Designing a minibinder for a Mucilaginibacter four helix bundle protein

The target, a four helix bundle protein from Mucilaginibacter, poses a problem of mixed chemistry. Its site runs along helices where aliphatic and aromatic side chains lie among polar and charged ones, and a binder must cover this surface while making up for the water it displaces. All structures and binding effects described here are computed, and none is measured.

Target sequence: MKKYRLADQIIRSSRSIGNNIAEGHGRFHYVDSSRFLITARGSLTETVDHLIIALDEKYITDEIFNKFKADCEVCLRMLNGYINYLRNQQPTKN

Starting binder: MEESEEDREARRKVREALEEIRELERDGDPDNDEKIRALWGEVLYDYVPMLLRFLRRIARLIRRQ

Folding the sequences together gives this model.
Amino acid sequence: MKKYRLADQIIRSSRSIGNNIAEGHGRFHYVDSSRFLITARGSLTETVDHLIIALDEKYITDEIFNKFKADCEVCLRMLNGYINYLRNQQPTKN
Amino acid sequence: MEESEEDREARRKVREALEEIRELERDGDPDNDEKIRALWGEVLYDYVPMLLRFLRRIARLIRRQ
Repeated sequence: MKKYRLADQIIRSSRSIGNNIAEGHGRFHYVDSSRFLITARGSLTETVDHLIIALDEKYITDEIFNKFKADCEVCLRMLNGYINYLRNQQPTKN
Repeated sequence: MEESEEDREARRKVREALEEIRELERDGDPDNDEKIRALWGEVLYDYVPMLLRFLRRIARLIRRQ
């Protein structure tokens, strides 16, 4: 069934976001931290794609989708800011 | 979907922490690095659980359709 697979995909990608953020923040090395945060960013984008499908199938309303999209945009800016910060803390080679 | 008081508080804390990060980065003082990293942790650990709770509610809604 399409809806159950979609819901499972959303749960899986959301867990990937949380796990990679926890791993990235816990790392001592800035390069390792940024790798995990970049992966979390990818999982967040994947989750948005799943929600676009949910909207198109009418499983969620425009109101729910737009509320999540606004929260997601804030999260993306935070991830990009932290990734950029970590890049700027690396030695001169990067 | 109604926003709880906890969610409003998390948004306020995140906004304040992001403003502090920008100020410290503008100063450019390397002695601030530990504080900036801690603030990034605060931003993410306050905001991301709210987002994940929202996603879990959405997944449950989809299953009921």

The binder has two helices, and the second makes most of the contacts. Each variant adds substitutions to the working design, the best binder so far, and is compared with it.

Binder L51, in the second helix, rests against target F68, D71 and C75, while the binder's terminal Q65 touches target Y59. Does the L51->E/Q65->E variant enhance binding?

Prediction: No, it reduces binding. E51 loses target F68 and C75 and puts a negative charge beside target D71, while E65 makes a backbone hydrogen bond with target K3. Lost packing and repulsion are plausible causes, though the two substitutions are not separated.

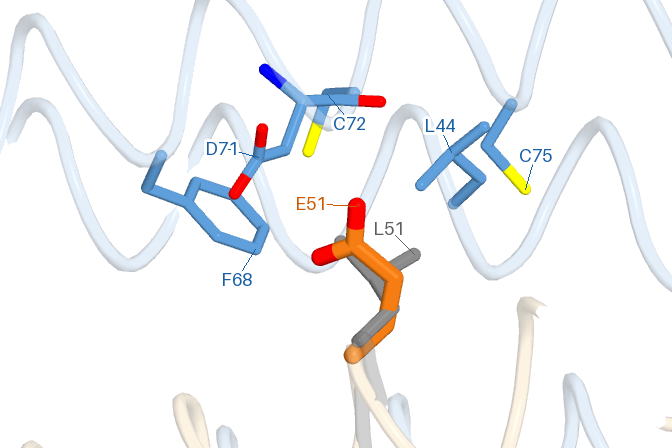
L51->E beside target F68, D71 and C75, with the old side chain gray, the new one orange and target residues blue. Throughout, dashed lines are the polar contacts of just the one model drawn; a bond that most other predictions lack is treated as absent in the text.

Binder G41, in the second helix, only grazes target H25. After G41->S, does the binder attach better?

Prediction: No, about as before. The serine hydrogen bonds to target H25, but binder R37 loses its hydrogen bond to target Y82, so gain and loss may cancel. The working design stays as it is.

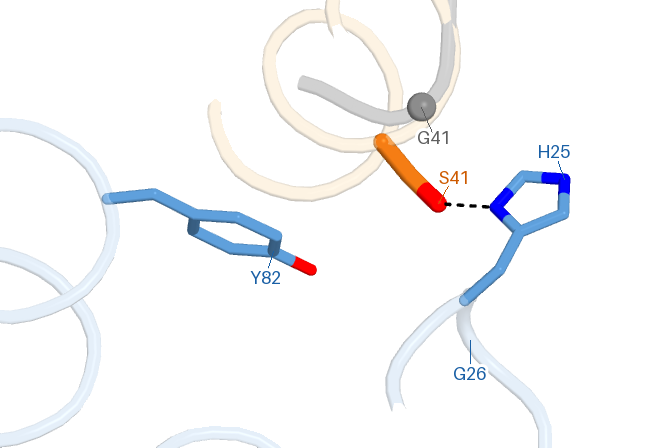
G41->S with target H25, G26 and Y82.

Early in the second helix, binder D33 makes a backbone hydrogen bond with target Y85. Binder R37 lies against target Y30, Y82 and L86 and hydrogen bonds to target S33, Y82 and the R27 backbone. What is the expected outcome of D33->N/R37->Y?

Prediction: Probably unchanged binding. N33 keeps the backbone bond. Y37 gives up the bonds to target R27 and S33 but adds contact with target Y85, so aromatic packing may compensate. Neither substitution is kept.

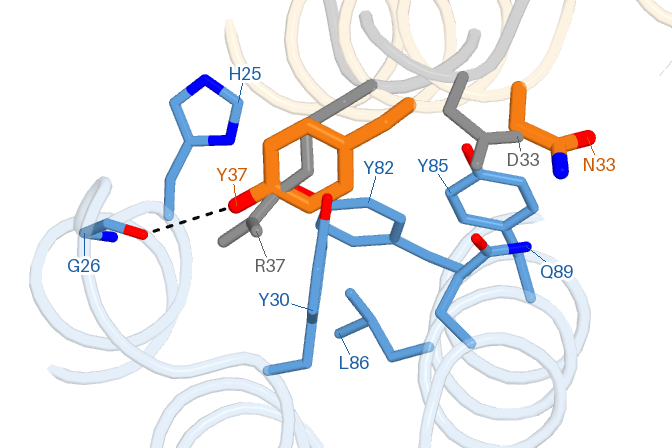
D33->N/R37->Y with target Y30, Y82, Y85 and L86.

Binder E3, in the opening loop, brushes target K67, and binder Y45, in the second helix, leans on target H25. Does E3->I/Y45->F enhance binding?

Prediction: No, binding is essentially unaltered. I3 finds no lasting partner, while F45 touches target I21, A22 and H25. The wider contact brings no evident benefit, and the pair is set aside.

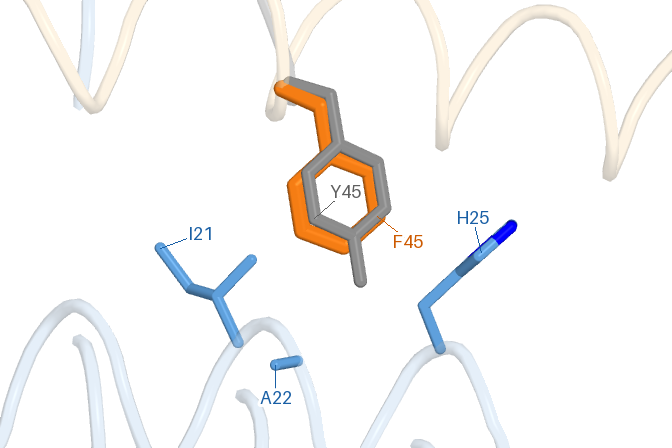
Y45->F with target I21, A22 and H25.

Binder D33 has its backbone bond with target Y85, and binder L52, farther along the same helix, sits against target S14. After D33->H/L52->V, does the binder attach better?

Prediction: Yes, it attaches better. H33 keeps the backbone bond, hydrogen bonds to target Y30 and Y85, and packs against both and target Q89. V52 still touches target S14, and binder L44 gains target L79. A polar ring plausibly suits the tyrosines, although either substitution could contribute. Both enter the working design.

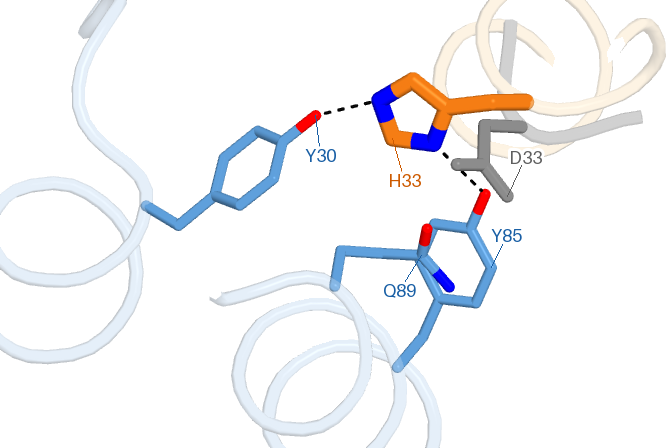
D33->H with target Y30, Y85 and Q89.

Binder R11, in the first helix, forms a salt bridge with target D71 near target K67. Binder R37 has its hydrogen bonds and packing around target Y82. What is the expected outcome of R11->K/R37->I?

Prediction: Probably unchanged binding. K11 preserves the salt bridge. I37 loses the hydrogen bonds but lies against target Y82 and Y85, suggesting that nonpolar contact can stand in for them. The variant is not adopted.

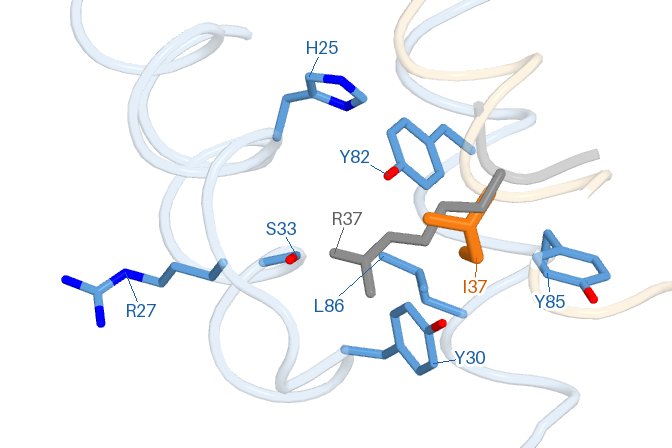
R37->I with target Y30, S33, Y82 and Y85.

Binder R56, in the second helix, sits near the like charge of target R15. Does R56->H enhance binding?

Prediction: No, it reduces binding. H56 touches target I11 and hydrogen bonds to target S14, while binder L51 and I62 lose contact with target D71 and A54, respectively. The local changes look favorable, so the contacts do not readily explain the result. R56 stays.

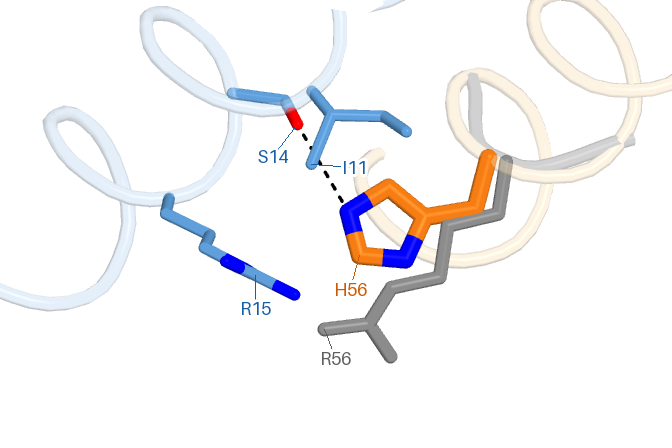
R56->H with target I11, S14 and R15.

Binder L18, in the first helix, rests on target M78. After L18->R, does the binder attach better?

Prediction: No, it attaches less well. R18 still reaches target M78 but brings a positive charge close to target R77. Repulsion and a poorer match to the nonpolar methionine are likely reasons, and the leucine remains.

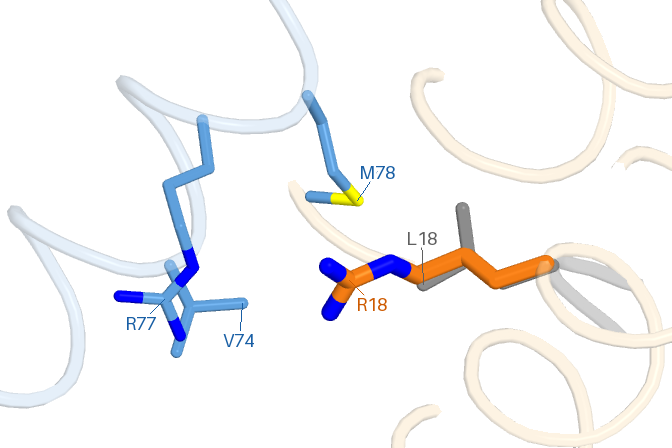
L18->R with target V74, R77 and M78.

Binder R64, at the end of the second helix, has only glancing contact with target K3. What is the expected outcome of R64->A?

Prediction: Probably unchanged binding. The alanine's contact is equally faint, which suggests that the long side chain contributes little. The working design keeps R64.

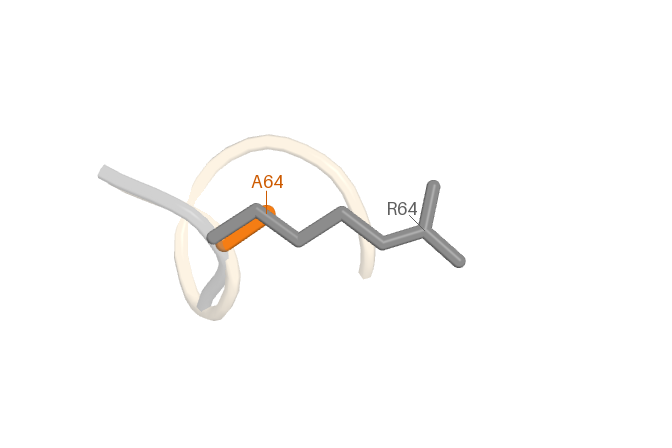
R64->A, with no target residue near enough to be drawn.

Binder R11 pairs with target D71, while binder E25, also in the first helix, skims target Y85. Does R11->E/E25->L enhance binding?

Prediction: No, it reduces binding. L25 settles against target Y85, but E11 has no stable contact with the target. Losing the salt bridge is a likely cause, though not an isolated one. Both substitutions are dropped.

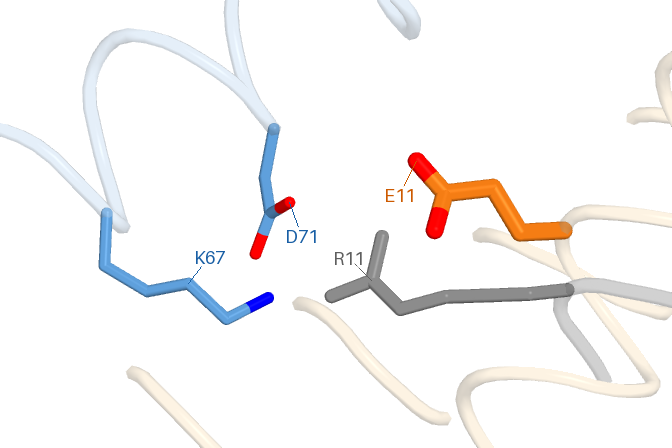
R11->E with target K67 and D71.

Binder L51 lies among target F68, D71 and C75. After L51->S alone, does the binder attach better?

Prediction: No, it attaches far less well. The small, polar serine scarcely reaches target D71 and loses the other two partners. Glutamate also loses target F68 and C75, so both variants suggest that this spot needs hydrophobic bulk. The leucine is retained.

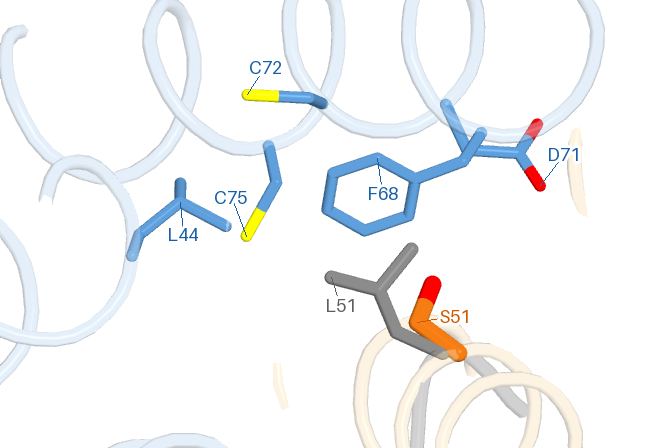
L51->S with target F68, D71 and C75.

In the second helix, binder V48 touches target I17 and I21. Binder R63 lies against target Y4 and A7, with a salt bridge to target D8 and a backbone hydrogen bond with target K3. What is the expected outcome of V48->G/R63->A?

Prediction: Probably diminished binding. G48 hardly meets target I21, and A63 keeps only target Y4. Lost packing, the missing salt bridge and glycine's tendency to loosen helices could each matter. Neither is carried forward.

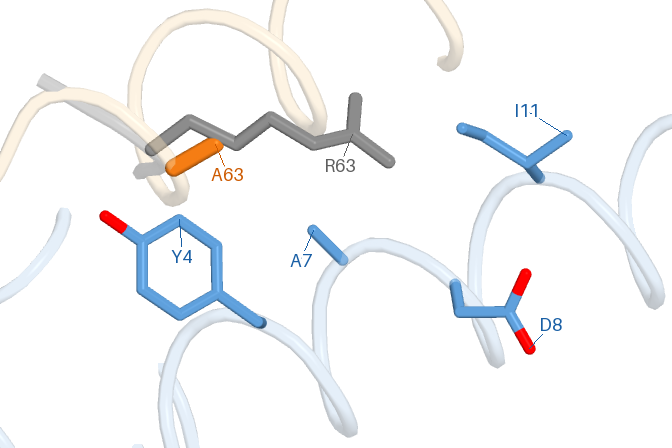
R63->A with target Y4, A7 and D8.

Binder V43, in the second helix, presses against target M78. Does V43->K enhance binding?

Prediction: No, it reduces binding. K43 makes only marginal contact with target M78, and binder Y47 and L51 lose their packing against target D71. Gains elsewhere, including a salt bridge from binder D7 to target K67, apparently fall short. The methionine seems to prefer uncharged neighbors, and V43 stays.

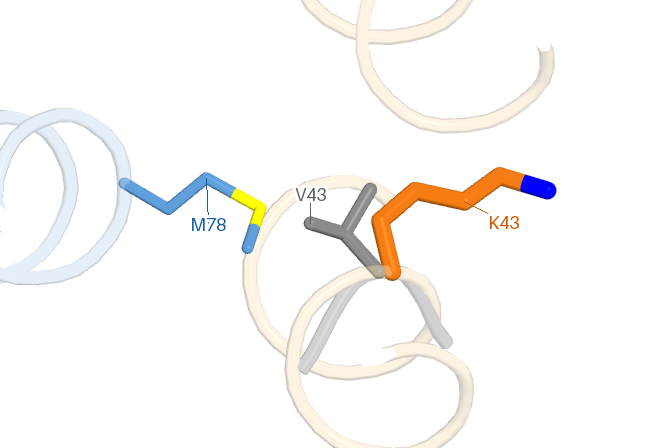
V43->K with target M78.

Binder G41 lightly touches target H25 and Y82, and its neighbor E42 has no consistent target contact. After G41->S/E42->D, does the binder attach better?

Prediction: Yes, it attaches better. S41 fits against target Y82, and D42 just reaches target H25. Since G41->S alone is neutral in the starting design, the gain may come from the aspartate, the pairing or the changed background. Both join the working design.

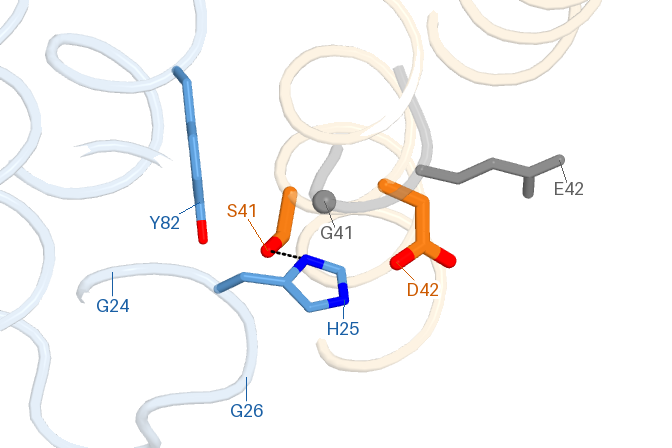
G41->S/E42->D with target G24, H25, G26 and Y82.

Binder E25 skims target Y85, and binder W40, in the second helix, spans target M78, G81, Y82 and Y85. What is the expected outcome of E25->L/W40->Y?

Prediction: Probably unchanged binding. L25 gains packing against target Y85, while the smaller ring of Y40 loses target M78 and keeps the rest. These effects may offset each other, and the pair is not kept.

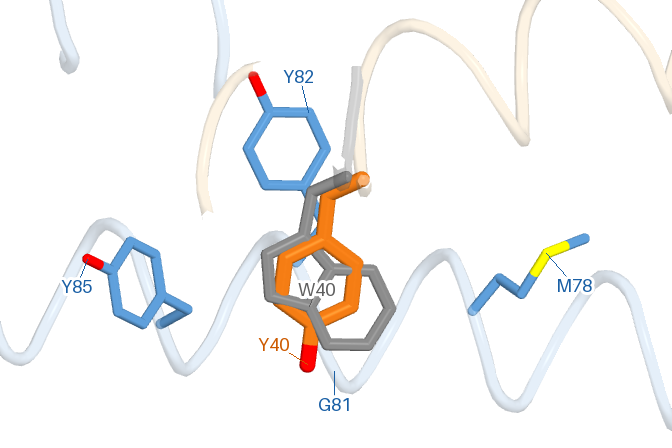
W40->Y with target M78, G81, Y82 and Y85.

Binder V14, in the first helix, touches target M78. Does V14->T enhance binding?

Prediction: Yes, it enhances binding. Threonine has a similar branched shape, with a hydroxyl replacing a methyl, and still touches target M78. The contacts do not explain the gain. T14 is kept.

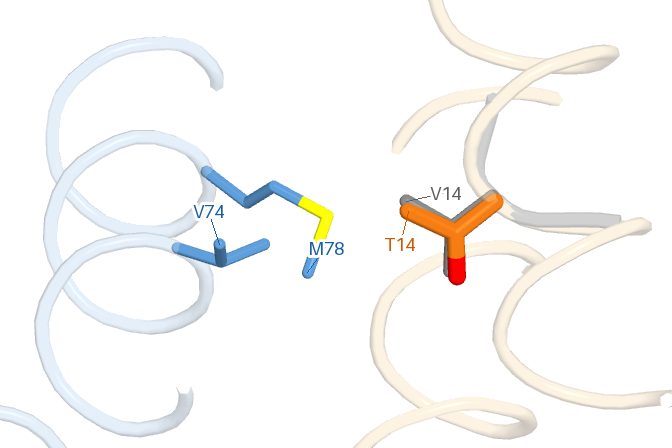
V14->T with target V74 and M78.

The best design overall carries V14->T/D33->H/G41->S/E42->D/L52->V. It is predicted to bind far better than the start, and its interface is modelled with confidence.

Final binder: MEESEEDREARRKTREALEEIRELERDGDPDNHEKIRALWSDVLYDYVPMLVRFLRRIARLIRRQ

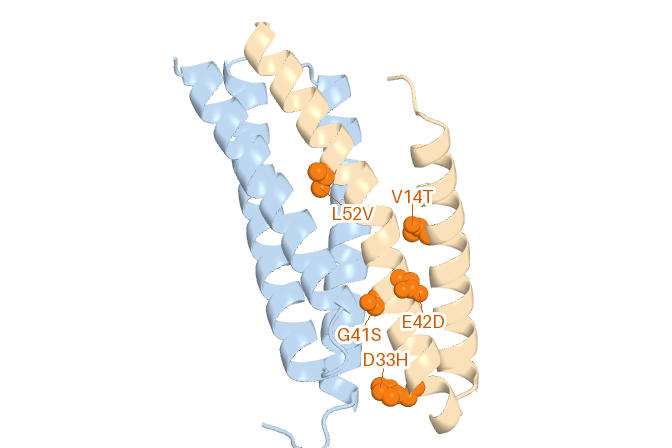
The final complex, with the target pale blue, the binder pale orange and side chains that differ from the start as orange spheres.

The predictions favor a long hydrophobic face on the binder's second helix. Leucine at binder position 51, against target F68 and C75, has the clearest support. Binder L44, Y47, V48, F54, L55, I58 and I62 extend that face in the model, though none is tested alone. Around target M78, the favored binder side chains are uncharged: T14, L18, V43 and an aromatic ring at position 40.

Among polar contacts, the predictions favor binder H33 beside target Y85, introduced with V52, and the binder pair S41 and D42, whose aspartate hydrogen bonds to target H25 in the final model. Paired substitutions also suggest keeping positive charges at binder positions 11 and 63, opposite target D71 and D8, while binder positions 37 and 64 appear tolerant. The predictions argue against a small polar or acidic residue at binder position 51, positive charges beside target M78, histidine in place of binder R56, and trimming binder V48 and R63 together.